Swapping side chains on a nanobody against a Streptomyces protein

The target is an FHA domain-containing protein from Streptomyces, possibly just one domain of it: MPERAVGVETPYAGRASFHRCVYGPYLIAMNTTDDRRYTLTTKGFGASTNLVNGARVGANARLRVEPGTIVVLRGR

The starting nanobody, numbered sequentially rather than by an antibody scheme, is: QLQLVESGGGLVQAGGSLRLSCTASGSTLFMGWFRQGPGKEREFVAYILVEVSITYYADSVKGRFTISRDNAKNTLYLQMNSLKSEDTAVYYCAAVDGGGSTRFVWGKGTRVTVSS

Structure prediction before any mutation:
Amino acid sequence: MPERAVGVETPYAGRASFHRCVYGPYLIAMNTTDDRRYTLTTKGFGASTNLVNGARVGANARLRVEPGTIVVLRGR
Amino acid sequence: QLQLVESGGGLVQAGGSLRLSCTASGSTLFMGWFRQGPGKEREFVAYILVEVSITYYADSVKGRFTISRDNAKNTLYLQMNSLKSEDTAVYYCAAVDGGGSTRFVWGKGTRVTVSS
Repeated sequence: MPERAVGVETPYAGRASFHRCVYGPYLIAMNTTDDRRYTLTTKGFGASTNLVNGARVGANARLRVEPGTIVVLRGR
Repeated sequence: QLQLVESGGGLVQAGGSLRLSCTASGSTLFMGWFRQGPGKEREFVAYILVEVSITYYADSVKGRFTISRDNAKNTLYLQMNSLKSEDTAVYYCAAVDGGGSTRFVWGKGTRVTVSS
């Protein structure tokens, strides 16, 4: 069952802030802010591979999601 | 340097349809549509994870909008049916290239106006 994450911390004229979503074996996190960093944890998702850069990600990792970036993980 | 060119916006009556297009100049890992209505925050509409063709929709557009992609042309489409005045917005294409960058690249946007 997909887990829907909610990320919106402040109202803006402009961009949505942070969205996290689990869909099947994929974890997607999007930071569409210009200036705010968010932390993505993989607890509960398991070990994975980052599809953007190929890096291995542990089952209990904490990843920094920089402004204007995406993280896409595939479960192993 | 990935570039995105959107088209297909315009004026349409409520209940009508439009198809938006966004052509990417190179390989993409992710493509999606966002929109910003008058006086509102930019909001997510729909995206596709290109390699695996997984699609995801905002609740407000499910059943009315369909995202698709022509891989040969590097072109993303958004078919918008049963349009409502609340769908009035500038629609932005966003993408992430396949070269290891995690940064979104944004198009300049295409305006959609839904009149009653």

All structures and binding effects here are computed, not measured, and could be mistaken.

The first design makes the swap L29S in the nanobody's first binding loop, CDR1, where Leu29 rests against the target's Val52. What does this do to predicted affinity?

Result: It leaves it about the same, so the starting sequence remains the current lead. Ser29 makes no lasting contact with the target, which suggests that this hydrophobic contact is dispensable.

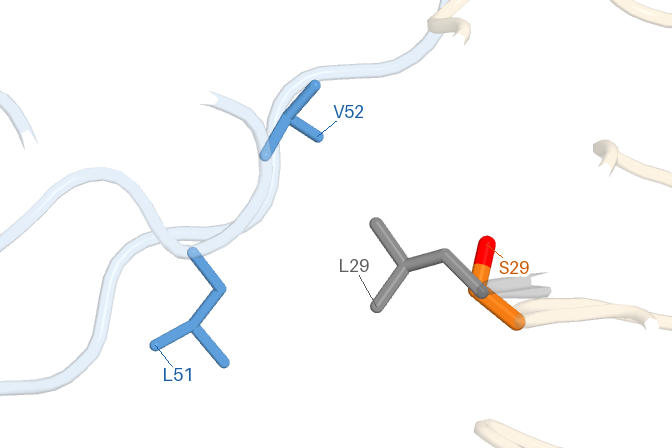
L29S beside target Leu51 and Val52, with the old side chain in gray, the new one in orange and target residues in blue. Each close-up shows one of several predicted models, with close polar atoms joined by dashes; some don't hold up in repeat predictions, and the text doesn't count them.

In the second binding loop, CDR2, Ile54 lies against the target's Tyr23 and Tyr26. Does the I54L variant hold on more tightly?

Result: Seemingly not; its predicted grip stays similar, and the lead is unchanged. Leu54 meets the same tyrosines, and binder Leu49 picks up target Tyr26. These aromatic rings appear to accept either shape of aliphatic side chain.

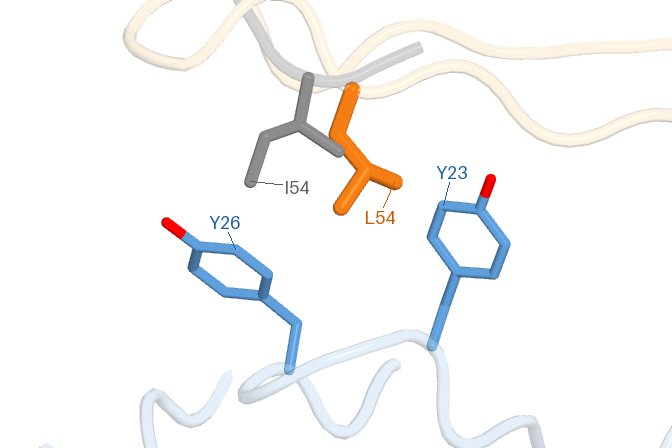
I54L with the target's Tyr23 and Tyr26.

In the third loop, CDR3, Thr102 nestles against target Val52 and Thr69, while its backbone hydrogen-bonds to that of target Ile70. Is T102L harmful or helpful to the modelled complex?

Result: Harmful, and the swap is dropped. The variant cannot be placed reliably on the target. A backbone hydrogen bond holds two chains close together, so there may be too little room for the longer leucine.

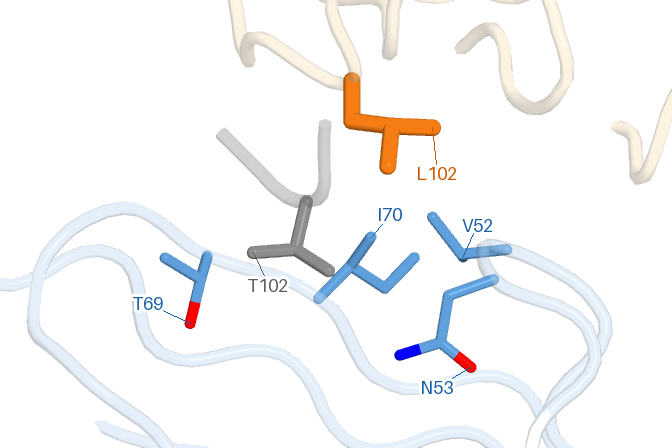
T102L laid onto the earlier design's pose, near target Val52, Asn53, Thr69 and Ile70.

G100A+F104V changes two CDR3 residues. Gly100 only grazes target Val52, whereas Phe104 presses on target Met30, Thr32, Gly68, Thr69 and Ile70 and shares a backbone hydrogen bond with Gly68. Would the pair be a gain or a loss for binding?

Result: A predicted loss, so neither swap is kept. No dependable binding pose emerges. Valine probably cannot cover the surface that the phenyl ring does, though the alanine could also contribute by restricting the loop.

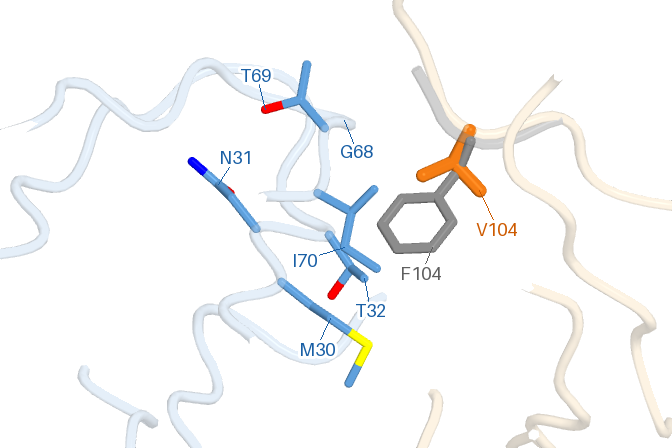
F104V overlaid on the earlier pose, among target Met30, Thr32 and Gly68 to Ile70.

Next door in CDR3, Arg103 donates a hydrogen bond to the backbone of target Pro67. How does predicted affinity change with R103S?

Result: It holds steady, and the lead keeps its arginine. Ser103 just brushes target Gly68 and Thr69, while binder Tyr47 gains contact with target Ile28. The lost hydrogen bond seems to be worth little, perhaps because water can replace it.

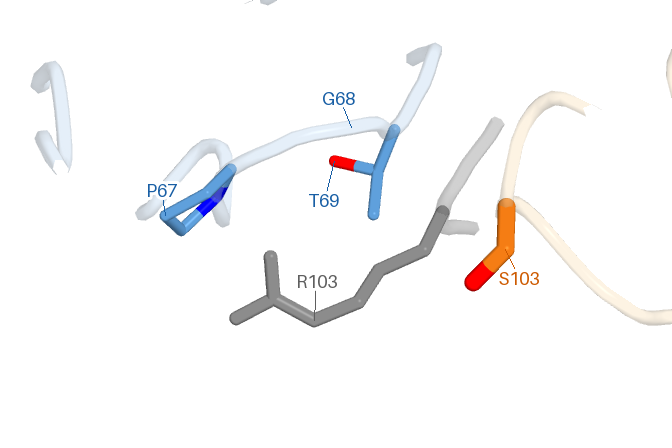
R103S alongside target Pro67, Gly68 and Thr69.

Just past CDR2, Tyr56 leans on Cys21 in one of the target's strands. What does Y56S do to affinity?

Result: The prediction hardly moves, and the lead stays. Ser56 has no stable partner on the target, and binder Tyr47 again reaches target Ile28. An aromatic ring is apparently not required at this position.

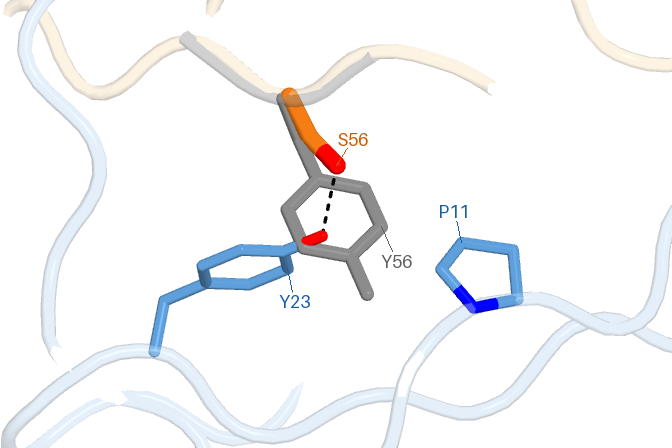
Y56S with target Pro11 and Tyr23, the old binder laid onto the new pose.

T102F returns to the CDR3 threonine that sits against target Val52 and Thr69 and pairs with the backbone of Ile70. Does a phenylalanine here give a tighter hold?

Result: Seemingly not; the predicted grip loosens, and the swap is set aside. As with leucine, the complex has no trustworthy arrangement. Both side chains are larger and more hydrophobic than threonine, which points to a limit on space.

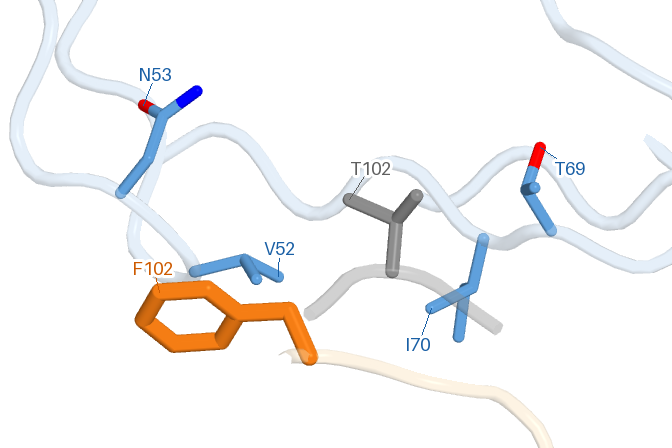
T102F superimposed on the earlier pose, with target Val52, Asn53, Thr69 and Ile70.

F30I+T102F combines that same swap beside target Val52 and Thr69 with one in CDR1, where Phe30 contacts target Met30 and Ile70. Is the combination harmful or helpful?

Result: Harmful, by prediction, and the lead is unchanged. Again the binder's position is uncertain. Since T102F is unfavorable alone, all we learn about F30I is that it does not rescue it.

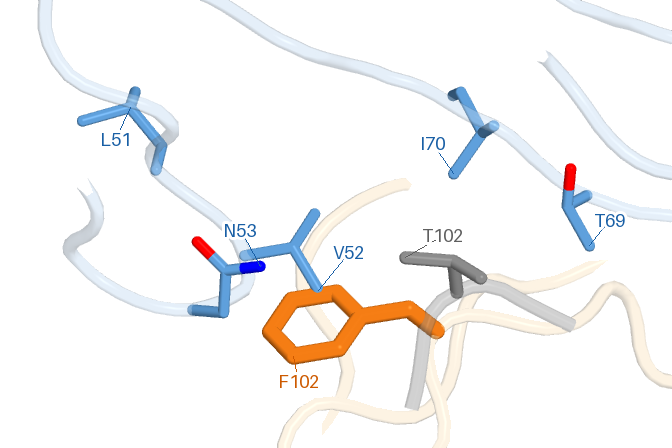
T102F from the double swap, laid onto the earlier pose near target Leu51 to Asn53, Thr69 and Ile70.

G98R+T102S stays within CDR3. Gly98 has no regular contact with the target, and Thr102 still meets target Val52, Thr69 and the Ile70 backbone. Would these swaps be a gain or a loss for binding?

Result: A predicted gain, and this design becomes the current lead. Ser102 keeps the backbone hydrogen bond but gives up the threonine's packing, and Arg98 finds no consistent partner. The contacts do not explain the improvement. A smaller residue at 102 might let the loop settle more easily, or arginine might alter its shape, but neither swap is tested alone.

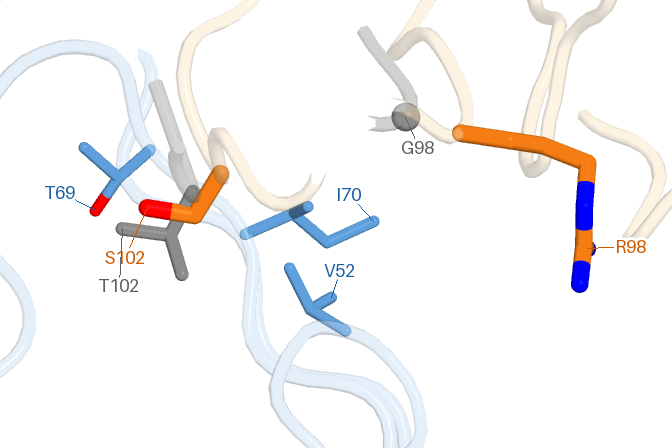
G98R+T102S with target Val52, Thr69 and Ile70.

In the new lead, Ile54 of CDR2 still lies on target Tyr23 and Tyr26, while Arg103 of CDR3 only skims target Gly68 and Thr69. What change in predicted affinity comes from I54F+R103D?

Result: It holds steady, so the pair is not carried forward. The binder shifts on the target, with Phe54 meeting target Ala5, Cys21, Tyr23 and Ile28, and Asp103 remaining peripheral. Binder Leu29 gains target Val72, binder Phe44 gains target Met30, and binder Arg42 forms a salt bridge with target Asp34, while binder Tyr56 loses target Ala5. New contacts need not add up to stronger predicted binding.

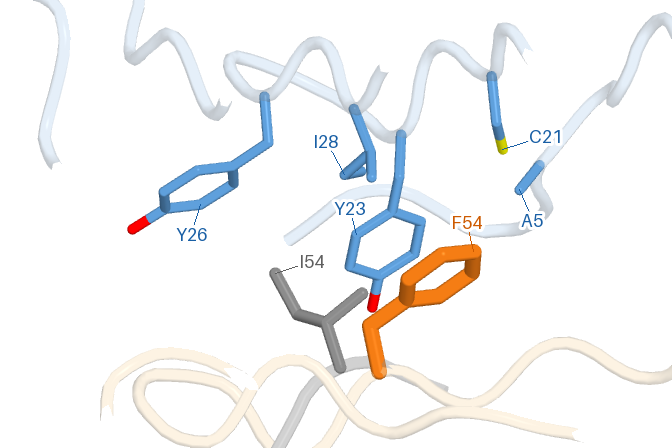
I54F among target Ala5, Cys21, Tyr23, Tyr26 and Ile28.

At the edge of CDR2, the current lead's Tyr56 spreads across target Ala5, Cys21, Tyr23 and Ile28. What does Y56N do to predicted affinity?

Result: It raises it, and Y56N joins G98R+T102S in the lead. Asn56 makes only glancing contact with target His19 and Cys21, so packing does not account for the gain. Removing the ring may ease the fit, but serine was neutral here in the starting design, so the particular side chain or the accompanying CDR3 swaps may also matter.

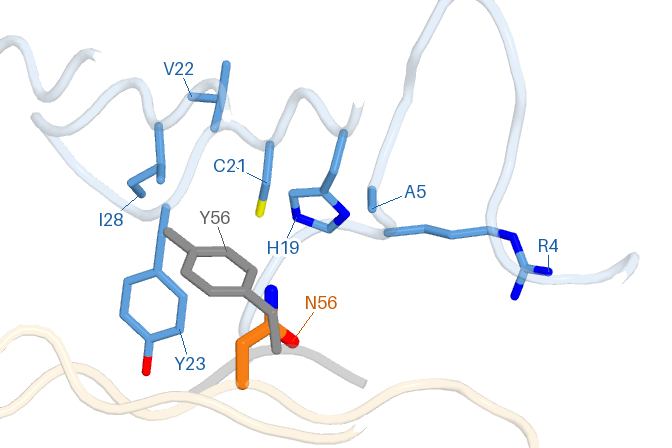
Y56N near target Ala5, His19, Cys21, Tyr23 and Ile28.

L29V+F104E alters CDR1 and CDR3 together. Leu29 touches target Val52, and Phe104 covers target Met30, Gly68, Thr69 and Ile70, with its backbone bonded to Gly68. Does this harm or help the modelled complex?

Result: It harms it severely, and both swaps are discarded. No convincing pose is found. Glutamate is the likelier cause, because it would put a charge against a largely nonpolar patch and position 29 has already tolerated serine. Still, the two effects are not separated.

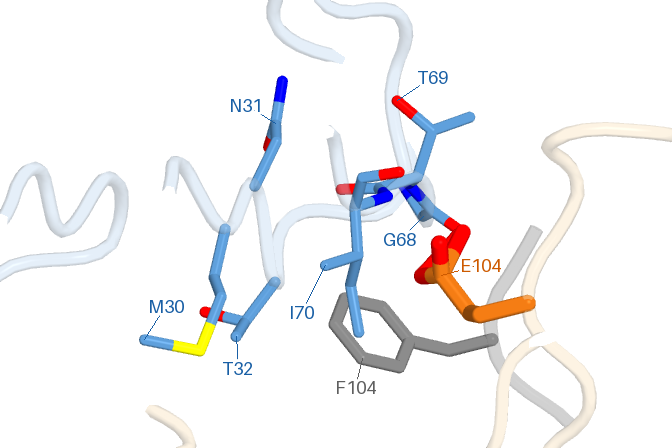
F104E with target Met30 to Thr32 and Gly68 to Ile70.

G100R+F104L replaces that same CDR3 ring over target Met30 and Gly68 to Ile70, along with Gly100, which lightly touches target Val52 and Asn53. Is this a gain or a loss for binding?

Result: A large predicted loss, so the lead stands. Leu104 keeps its packing and backbone hydrogen bond with target Gly68 but loses Met30, Thr69 and Ile70. Arg100 only grazes target Val52. New contacts from binder Leu29 to target Leu51 and Val72, and from binder Leu49 to target Tyr26, do not compensate. Position 104 seems to need the ring's breadth as well as its hydrophobicity, although the arginine may share the blame.

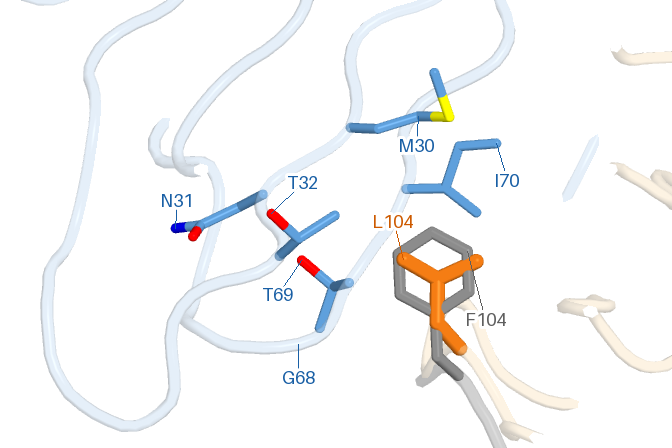
F104L beside target Met30, Thr32, Gly68, Thr69 and Ile70.

The binder's Tyr47, just before CDR2, rests on target Met30, and the binder's own Val52, within that loop, rests on target Tyr26. How does predicted affinity respond to Y47W+V52I?

Result: It falls, and neither swap is kept. Trp47 reaches target Cys21 and Ile28 as well as Met30, and Ile52 stays on target Tyr26. The contacts offer no clear explanation. Both swaps add bulk, so either could strain an already close fit.

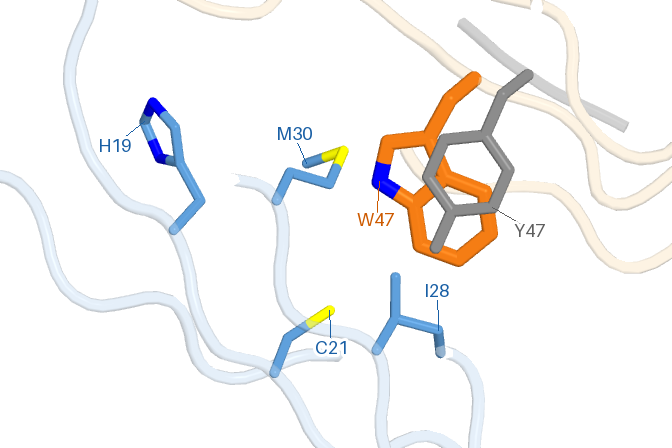
Y47W against target His19, Cys21, Ile28 and Met30.

V52M+V96W replaces two binder valines: Val52 in CDR2, against target Tyr26, and Val96 near the start of CDR3, against target Ile70. What does this do to predicted affinity?

Result: It reduces it sharply, and the lead remains. The variant has no well-defined placement. Binder Phe30, Ser102 and Phe104 also gather around target Ile70, so a tryptophan plausibly overcrowds the spot, though a cost from the methionine cannot be excluded.

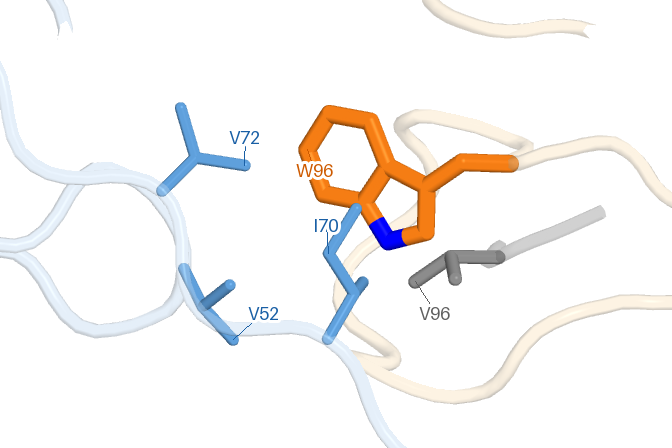
V96W with the target's Val52, Ile70 and Val72.

In the current lead's CDR3, Ser102 engages the target through its backbone hydrogen bond with Ile70. Does the S102P variant hold on more tightly?

Result: Seemingly yes; predicted binding improves, and this becomes the lead. Pro102 keeps the hydrogen bond and restores the packing on target Val52 and Thr69 that threonine had. Proline has no backbone NH, but its carbonyl can still accept a hydrogen bond. Its compact ring probably fits where leucine and phenylalanine do not, and may stiffen the loop in a suitable shape.

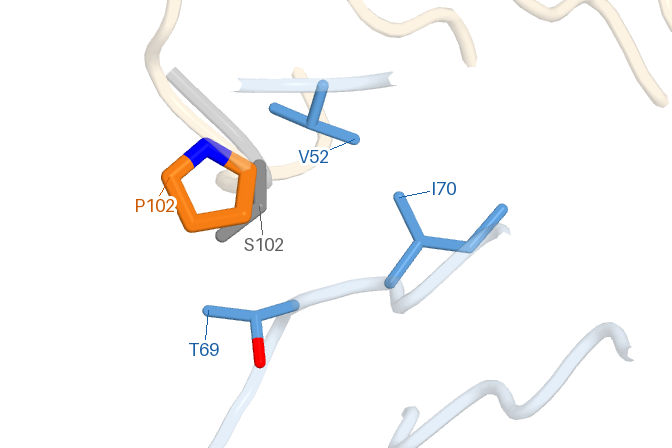
S102P next to target Val52, Thr69 and Ile70.

Beside CDR2, Asn56 now makes only faint contact with target Arg4, Glu9 and Cys21. Is N56Q, which lengthens the side chain by one carbon, harmful or helpful?

Result: Neither; it is predicted to be roughly neutral, and asparagine stays. Gln56 settles against target Cys21 and Tyr23, another hint that packing from this position counts for little.

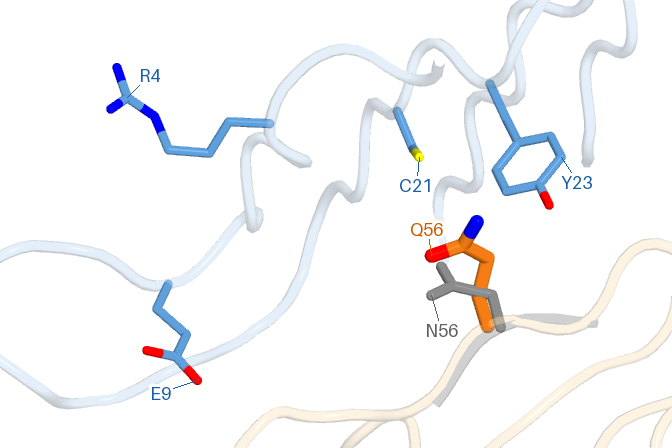
N56Q with target Arg4, Glu9, Cys21 and Tyr23.

The best design overall differs from the start by Y56N+G98R+T102P. It ranks far above the start in predicted binding, and its interface is modelled with confidence. Its sequence is: QLQLVESGGGLVQAGGSLRLSCTASGSTLFMGWFRQGPGKEREFVAYILVEVSITNYADSVKGRFTISRDNAKNTLYLQMNSLKSEDTAVYYCAAVDRGGSPRFVWGKGTRVTVSS

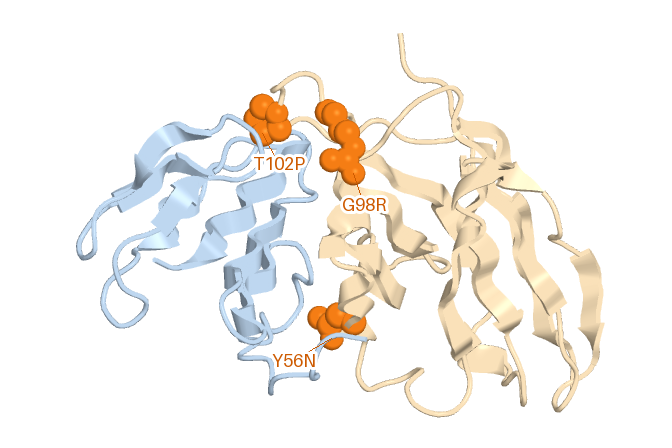
The whole final complex, with the target in pale blue, the binder in pale orange and the side chains that differ from the start as orange spheres.

The predictions favor a binder that covers the target's hydrophobic strand residues, particularly Ile28, Met30, Ile70 and Val72, while CDR3 makes backbone hydrogen bonds with target Gly68 and Ile70. Binder positions 102 and 104 supply those bonds. Position 102 does best with a compact side chain, proline above the others tried. Position 104 appears to want phenylalanine, since every design replacing it fares worse, although each also carries a second swap.

Around that center, binder Phe30 and Val96 close in on target Ile70. The binder's aromatic Phe34, Phe44 and Tyr47 surround target Met30, its Leu49 spans target Ile28 and Val72, and its Trp106 rests on target Thr32. The binder's Val52 and Ile54 offer nonpolar surfaces to the target's Tyr23 and Tyr26 patch. Several of these residues are never varied, so their roles rest on the modelled structure alone. Binder positions 29, 54 and 103 tolerate change, and a modest polar amide suits position 56.

The predictions argue against bulky side chains at binder position 102 and, less directly, against a smaller or charged residue at 104 or added bulk across 47, 52 and 96. On this target they favor a close, uncrowded fit over simply touching more of the surface.